The starting design is an antibody Fv that rests against its target, a Thermoprotei protein of the archaeal PaREP1/PaREP8 family, mainly through its heavy chain.

Target: MYLRLPPRIKVLEALGAIADGRVSVVGEGRCEVMSSEGDKTYTVVVGGGYAYSDDNGTIHRGYVGYPIIACLMAEGKLPVDKELAEKLRGIPWKRLNERYKRYEEVLHHIYAERVIEKGRAEAYIAEVLREVEKMRLRFRKQV

Starting design: VH: QVQLQESGPGLVAPSQSLSITCTVSGFSLTKANVNWVRQPPGKGLEWLGMILLSGLERYNSALKSRLSISKDNSKSQVFLKMNSLHTDDTARYYCAREKLKYFDYWGQGTTLTVSS VL: DIVLTQSPASLSASVGETVTITCRASGNVYKLLAWYQQKQGKSPQLLVYYASKLADGVPSRFSGSGSGTQYSLKINSLQPEDFGSYYCQHSYSEPWTFGGGTKLEIK

Backbone model:
């Protein structure tokens, strides 16, 4: 089964995980990604056109979850915008997603709060999603 | 096997600058974070800062403006620089590999003495 | 800044005894707390991470526990190689801080 592209905000959530130092590369195509609250650590396995992560988006929604994207960023297979990453440190992703009903509202809040130029952020998101789409990742629990 | 080794000047005069190099082996600096920690003689441990696998840097705000951390991934080296040294900067300086906010491998440390 | 207060500051115990070292945080650290052992003249070594998970190669006589602001390290059946200094450390918020240490001496 092919994983769908995630909601756009998940690209920034992945970049935030990089910025927060919440990603550990534990082997080739193998990462551990800590949640923004610190209460969960996701296991990621990606390679050979397959991907696994135990996050809700990947498991229950069938899209490429942010831990997979963060792992690919950490391995140099997706671009990392360092200036944008610096502005995404310490975002309480769970609380913001619970506060707002739509992801677009969360994005608007983040751009305003962190003084992020929208055009730059949206161009980066589009670039990352294009690269993820080319990978045609299939879900597989053991890769 | 994972190893880290610090090298530094040993003795430095007050007001001068410190440069310590951490050389790593058994892992890539593109796959792990590295932290700097110091320990004054007979005292506890103080976190100085870190450089993330991405190249992003974090610093202990108490030492702000005096610290700079950088790395060269191709040489497997992490660098700590500290300006405007005082005698109370005398300590053993460690670099440590971080795995998800814990320091699982430490170097042997290098002693810095700041004295006239 | 979160301050970690360790007790006791020093402790004497005999081989075979069970000892407990405590670490109290000035604010919630959400189990992002580690324990390190430092033998005289050596580098620290990780014992416990995420409050209760043993690092690879650490004997099972070591155990960590706690949540919120209260954490402890327990050493069952103390061995001669266990003497030294013990430090807790949190990584919840910057700056990351260490406790003041506990020196464990053999009677």
């Amino acid at each position: 089964m092919y994983l769908r592209l995630p909601p756009r905000i998940k690209v920034l959530e992945a970049l935030g995980a990089i910025a927060d130092g919440r990603v550990s590369v534990v082997g080739e195509g193998r990462c551990e990604v800590m949640s923004s609250e610190g209460d969960k650590t996701y296991t990621v396995v990606v390679g050979g056109g397959y991907a696994y992560s135990d996050d809700n988006g990947t498991i229950h929604r069938g899209y490429v979850g942010y831990p997979i994207i963060a792992c690919l960023m950490a391995e140099g297979k997706l671009p990392v915008d360092k200036e944008l990453a610096e502005k995404l440190r310490g975002i309480p992703w769970k609380r913001l997603n619970e506060r707002y009903k739509r992801y677009e509202e969360v994005l608007h809040h983040i751009y305003a709060e962190r003084v992020i130029e929208k055009g730059r952020a949206e161009a980066y998101i589009a670039e990352v999603l294009r690269e993820v789409e080319k990978m045609r990742l299939r879900f597989r629990k053991q890769v | 096997q994972v190893q880290l080794q610090e090298s530094g000047p040993g003795l430095v005069a007050p007001s001068q600058s410190l440069s310590i190099t951490c050389t790593v082996s058994g892992f890539s600096l593109t796959k792990a974070n590295v932290n700097w920690v110091r320990q004054p003689p007979g005292k506890g441990l103080e976190w100085l800062g870190m450089i993330l696998l991405s190249g992003l840097e974090r610093y202990n705000s108490a030492l702000k403006s005096r610290l700079s951390i950088s790395k060269d991934n191709s040489k497997s080296q992490v660098f700590l620089k500290m300006n405007s040294l005082h005698t109370d900067d005398t300590a053993r300086y460690y670099c440590a590999r971080e795995k998800l906010k814990y320091f699982d491998y430490w170097g042997q440390g290098t002693t810095l003495t700041v004295s006239s | 800044d979160i301050v970690l207060t360790q007790s006791p500051a020093s402790l004497s115990a005999s081989v075979g005894e069970t000892v407990t070292i405590t670490c109290r945080a000035s604010g919630n650290v959400y189990k992002l707390l580690a324990w390190y052992q430092q033998k005289q003249g050596k580098s620290p070594q990780l014992l416990v991470y995420y409050a209760s998970k043993l690092a690879d190669g650490v004997p099972s006589r070591f155990s960590g526990s706690g949540s919120g602001t209260q954490y402890s390290l327990k050493i069952n059946s103390l061995q001669p190689e266990d003497f030294g200094s013990y430090y807790c450390q949190h990584s919840y918020s910057e700056p990351w801080t260490f406790g003041g240490g506990t020196k464990l001496e053999i009677k």

Binder residues carry H: or L: for the heavy or light chain, target residues have no prefix, and numbering is sequential along each chain. CDR-H2 lies against helical residues A19, A74, K82 and E86, while CDR-H3 covers the strands around S24 and M34. All structures and binding outcomes here are computational estimates, and none has been measured. Each mutant is built on the best design so far, called the template.

In the starting template, H:S54 makes a backbone hydrogen bond with K82, H:R58 leans on the like-charged R89, H:L100 covers R22, V23, S24, E32 and M34, and L:Y50 grazes G38 and D39. Do H:S54N, H:R58S, H:L100F and L:Y50D together reduce affinity? Yes, predicted affinity falls sharply. No reliable pose emerges, though phenylalanine may crowd the strands and aspartate may repel D39.

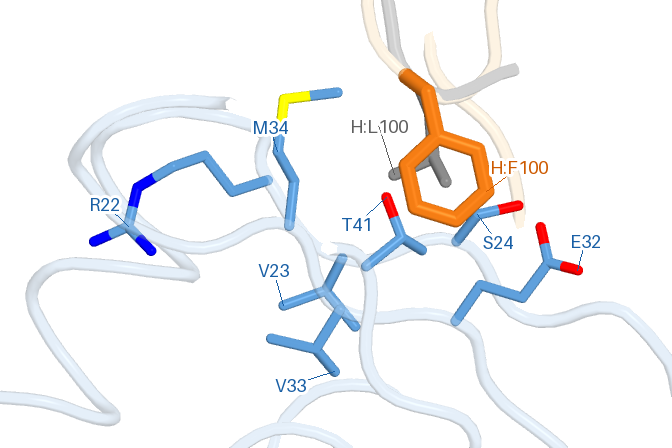
H:L100F overlaid on the template's pose near R22, S24, E32 and M34, with the old side chain gray, the new one orange and target residues blue. Here and below, any dashes link polar atoms that lie close in one sampled model; a bond that most other predictions lack is treated as absent in the text.

H:L56 rests on A19, K82 and E86, and L:L32 on M34. Would a mutant with H:L56Y and L:L32F be preferred over the template? No, the template is predicted to bind far better. The mutant's placement is uncertain, so contacts cannot tell us which ring fits poorly.

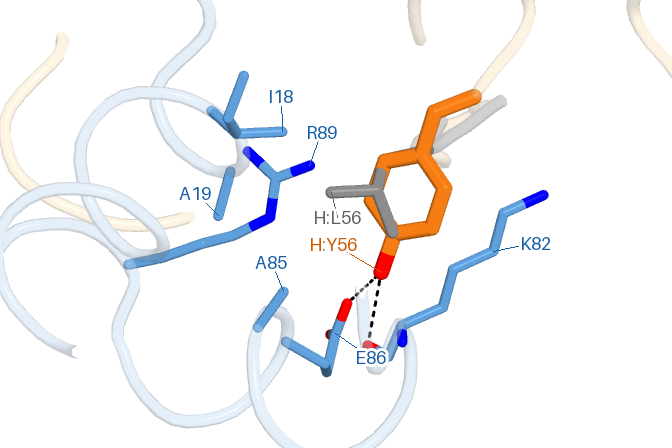
H:L56Y beside A19, K82, A85 and E86.

H:N33 brushes G21, and H:R58 sits against R89. Is H:N33S with H:R58A an upgrade or a downgrade? Neither: the prediction is a sideways move, and the template stays. Serine leaves G21 and alanine hardly reaches R89. L:Y50 settles onto G38 and D39, while H:L100 loses E32 and H:K101 loses M34. Relief from charge repulsion may roughly offset lost packing.

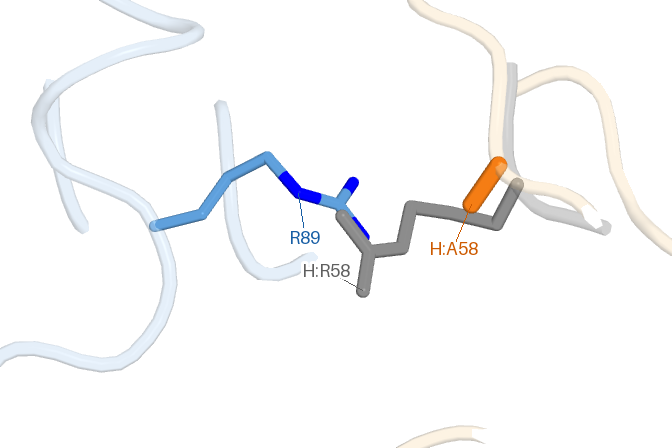
H:R58A next to R89.

H:N33 and L:Y50 only skim the target, the first at G21 and the second at G38 and D39. Should you expect H:N33P with L:Y50S to boost binding? No, expect a steep decline. There is no dependable pose to inspect, but proline removes a backbone hydrogen-bond donor and could distort CDR-H1.

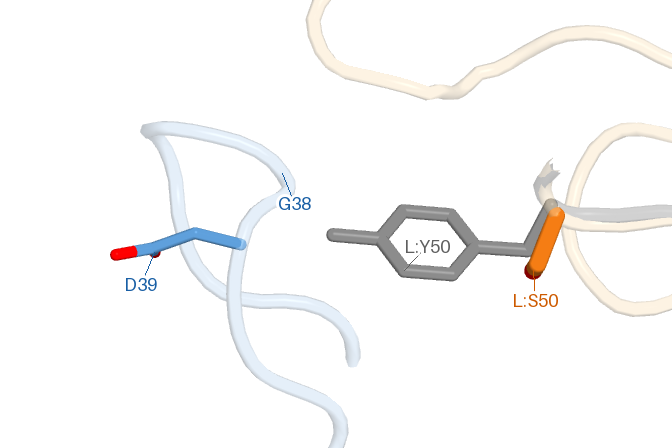
L:Y50S overlaid on the template's pose by G38 and D39.

H:L53 lies against A74, and H:K101 against M34. What is your verdict on H:L53E with H:K101S: tighter, looser or the same? Much looser, as modelled. The binding geometry is unresolved, though putting a carboxylate against nonpolar A74 is plausibly costly, and serine may be too short to reach M34.

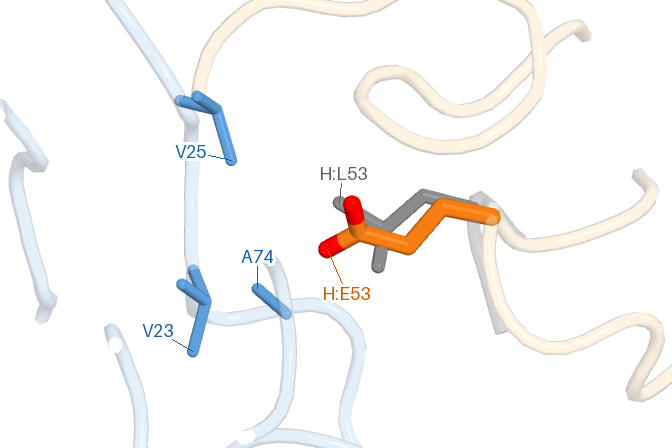
H:L53E overlaid on the template's pose near V23, V25 and A74.

H:L52 covers G21, and H:S54 has its backbone hydrogen bond with K82. What would you expect H:L52E with H:S54N to do to binding, if anything? They are predicted to weaken it greatly. The new contacts are unclear, but glutamate would bring a negative charge near D20, which may repel it.

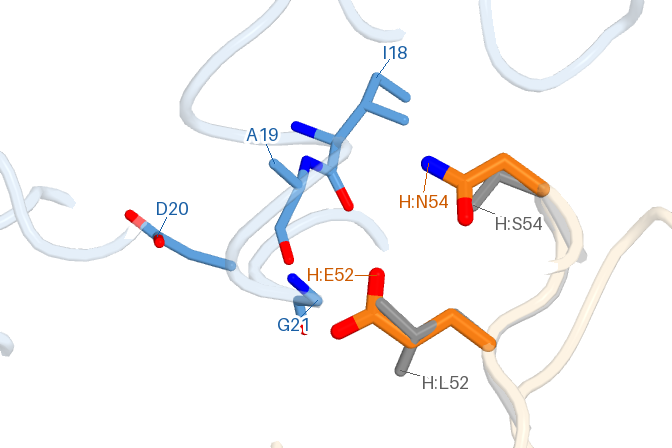
H:L52E and H:S54N overlaid on the template's pose by I18, A19, D20 and G21.

H:S54 offers only that bond with K82, and H:Y102 has no lasting target contact. Does H:S54F with H:Y102N reduce affinity? No, it raises predicted affinity, and this mutant becomes the template. H:F54 keeps the backbone bond and nestles among I18, A74, V80 and K82, although H:L52 loses G21 and H:L100 loses E32. H:N102 remains out of contact. Filling a largely nonpolar patch is the likely benefit, though neither swap is tested alone.

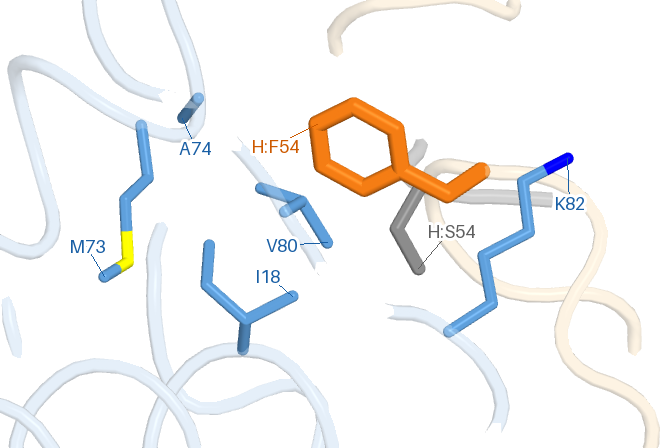
H:S54F among I18, M73, A74, V80 and K82.

In this template, H:L56 touches E86, and H:E57 forms a backbone hydrogen bond with R89. Would H:L56F with H:E57T be preferred for engaging the target? Yes, it is predicted to bind better, and both swaps carry forward. H:F56 spans A19, K82, A85 and E86, while H:T57 has no stable contact. H:L52 regains G21, and H:R58 hydrogen-bonds to the backbone of A19. The ring probably covers these helices more fully than leucine, though the threonine may also contribute.

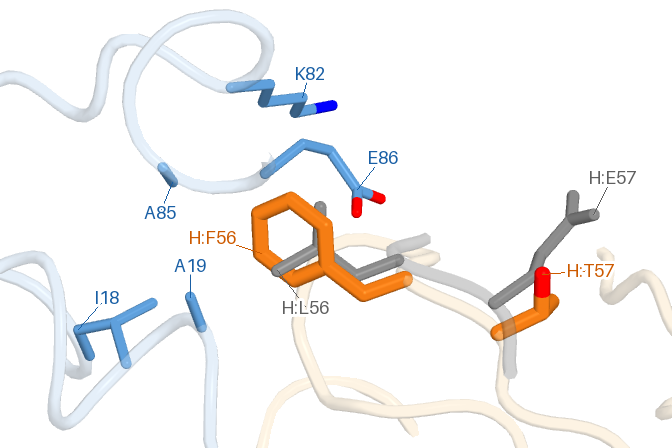
H:L56F and H:E57T near A19, K82, A85 and E86.

With H:L52, H:F56 and H:R58 placed that way, L:L32 now rests on G38. Is the combination of H:L52H, H:F56K, H:R58K and L:L32N an upgrade or a downgrade? A large predicted downgrade. No convincing pose results. Three nonpolar contact residues become polar or charged at once, which probably sacrifices packing.

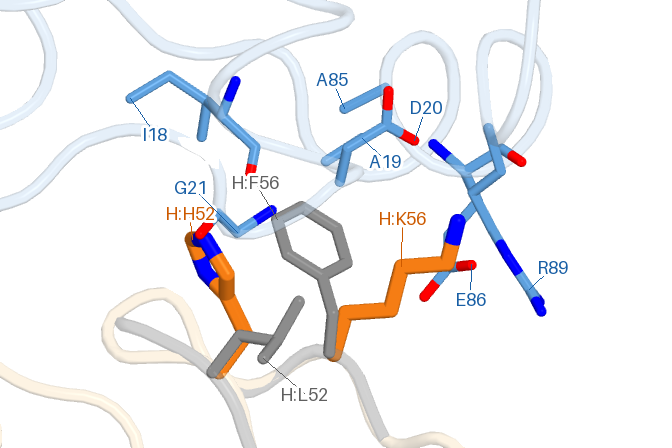
H:F56K and H:L52H overlaid on the template's pose near A19, G21, A85 and E86.

H:R58 bonds to A19 while pressing against R89, and L:L32 covers G38. Should you expect a boost from H:R58N with L:L32P? No, expect a marked decline. Asparagine loses the A19 bond and only grazes R89, proline scarcely meets G38, and L:Y50 picks up M34. Since H:R58A was tolerated in an earlier mutant, a proline-induced change in CDR-L1 is a reasonable suspect, though unproven.

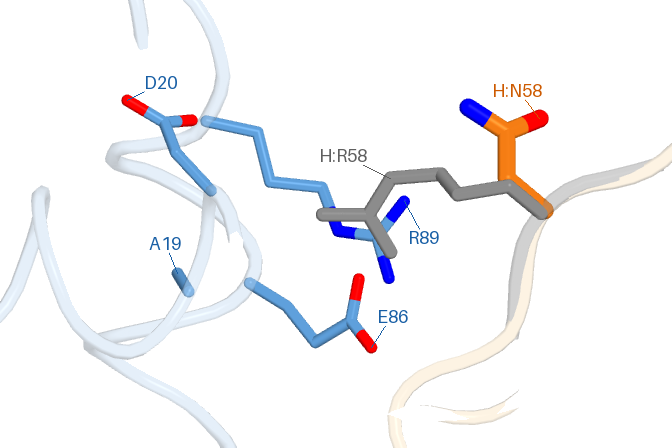
H:R58N near A19, D20, E86 and R89.

H:K31 lies on V25 and L:L32 on G38, while H:L53 skims V23 and A74 and H:E98 skims G21. Do H:K31N, H:L53Y, H:E98G and L:L32I make binding tighter, looser or the same? Far looser, by prediction. With four swaps and no trustworthy pose, the cause remains open.

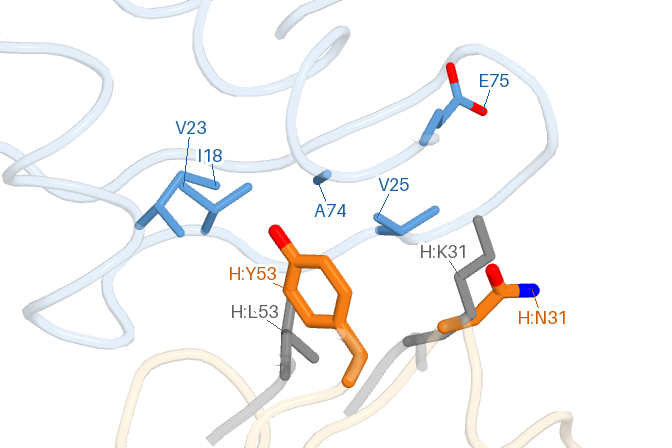
H:L53Y and H:K31N near V23, V25, A74 and E75.

H:L52 sits on G21, and H:K99 hydrogen-bonds to the backbone of V25. What might H:L52V with H:K99M do to binding strength? The computed effect is a severe weakening. Valine still reaches G21, but methionine loses the bond and only brushes S24, V25 and V26. H:F56 gains I18, and H:R58 trades its A19 bond for a salt bridge with D20, yet H:L100 loses R22 and M34. Removing the lysine's amine may loosen CDR-H3 from the strands.

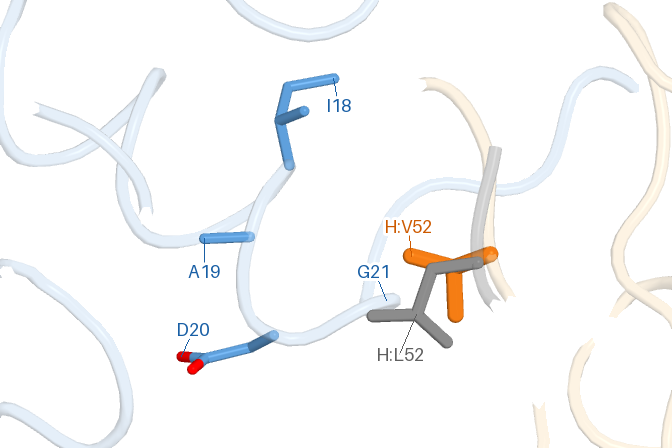
H:L52V beside I18, A19, D20 and G21.

H:N33 grazes G21, H:R58 meets A19 and R89, H:L100 covers R22, S24, E32 and M34, and L:L32 meets G38. Do H:N33D, H:R58I, H:L100F and L:L32N reduce affinity? Yes, modelled affinity drops heavily, and no clear pose remains. Both mutants containing H:L100F fare poorly, which fits limited room over the strands, but each includes other swaps.

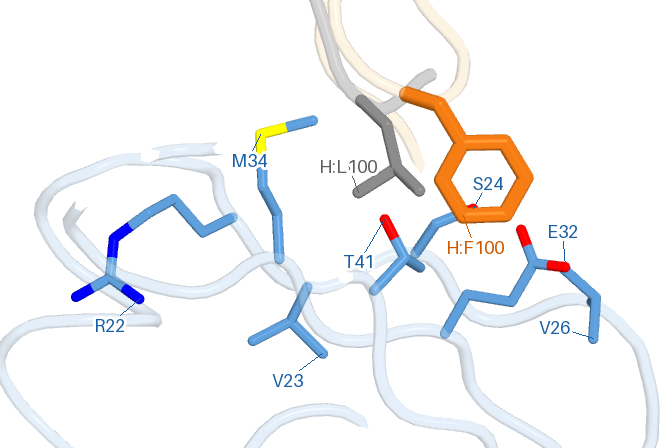
H:L100F overlaid on the template's pose by R22, S24, E32 and M34.

H:N33 lightly touches G21, as H:L53 does V23 and A74, while H:G55 and L:Y30 have no persistent contact. Would a mutant with H:N33I, H:L53M, H:G55S and L:Y30K be preferred? Yes, it is predicted to bind better and becomes the template. H:I33 packs against G21, H:M53 settles onto V23 and A74, and L:K30 forms a salt bridge with E37; H:S55 stays out of contact. H:K31 gains a salt bridge with E75, and H:K101 a hydrogen bond to the backbone of D20. Meanwhile H:L52 loses G21, H:F54 loses A74 and H:R58 loses its A19 bond. Closer nonpolar fit and paired charges probably outweigh those losses, though no single swap can claim the gain.

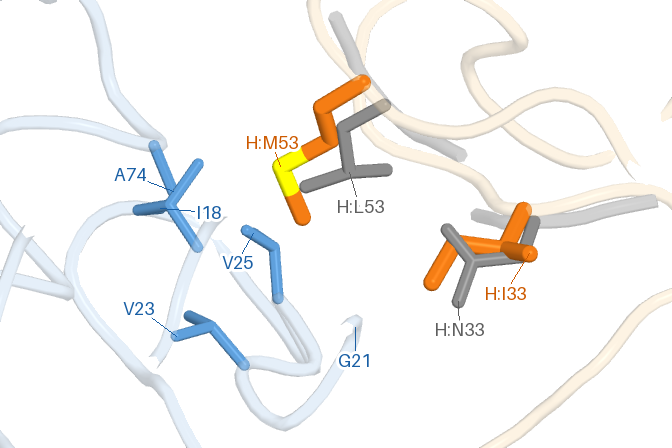
H:L53M and H:N33I near G21, V23 and A74.

H:L100 now covers R22, S24 and M34, L:K30 pairs with E37, L:L32 rests on G38, and L:E94 has no regular partner on the target. Are H:L100N, L:K30G, L:L32I and L:E94L together an upgrade or a downgrade? A major downgrade in predicted binding. The pose shifts, and H:N100 hydrogen-bonds with S24 and E32. L:I32 keeps G38, L:L94 stays clear, and the E37 salt bridge disappears. The new hydrogen bonds apparently cannot repay the lost packing and charge pair.

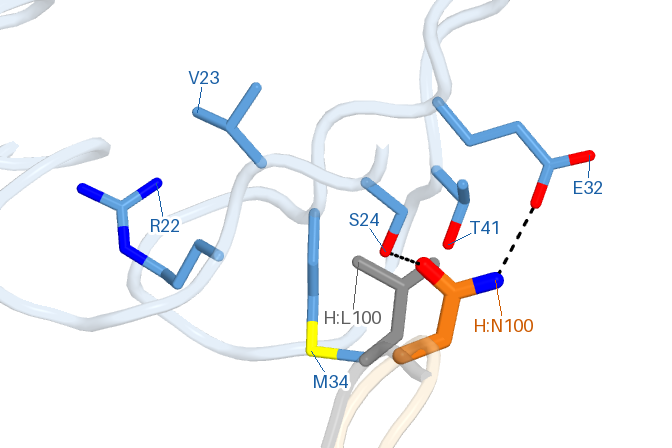
H:L100N among R22, S24, E32 and M34.

The best design overall carries H:N33I, H:L53M, H:S54F, H:G55S, H:L56F, H:E57T, H:Y102N and L:Y30K. It is predicted to bind far better than the start, with a confidently modelled interface.

Final design: VH: QVQLQESGPGLVAPSQSLSITCTVSGFSLTKAIVNWVRQPPGKGLEWLGMILMFSFTRYNSALKSRLSISKDNSKSQVFLKMNSLHTDDTARYYCAREKLKNFDYWGQGTTLTVSS VL: DIVLTQSPASLSASVGETVTITCRASGNVKKLLAWYQQKQGKSPQLLVYYASKLADGVPSRFSGSGSGTQYSLKINSLQPEDFGSYYCQHSYSEPWTFGGGTKLEIK

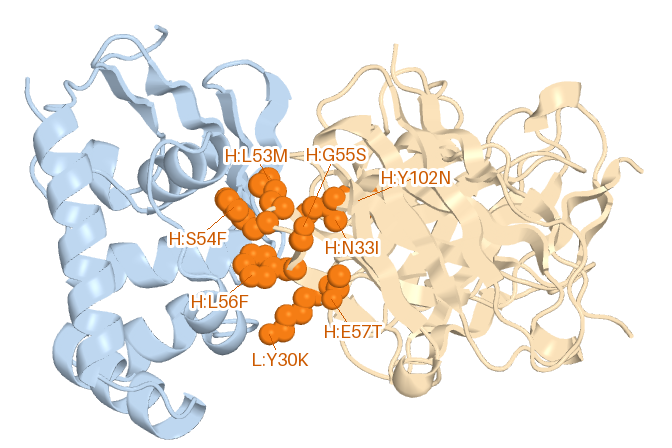
The final complex, with the target pale blue, the binder pale orange and side chains that differ from the start as orange spheres.

For this target, the predictions favor a nonpolar heavy-chain core: H:F54 against I18, V80 and K82, H:F56 across K82, A85 and E86, flexible H:M53 on V23 and A74, and aliphatic H:I33 and H:L100 on G21 and the strands, respectively. Around that core they favor lysines, with H:K31 facing E75, H:K99 facing E32, L:K30 facing E37 and H:K101 reaching the backbone of D20.

They also favor keeping leucine at H:52, H:100 and L:32, and avoiding charged side chains at H:52, H:53 and H:56 or proline at H:33 and L:32. Because every mutant combines swaps, treat these as leads from combinations, still to be tested position by position.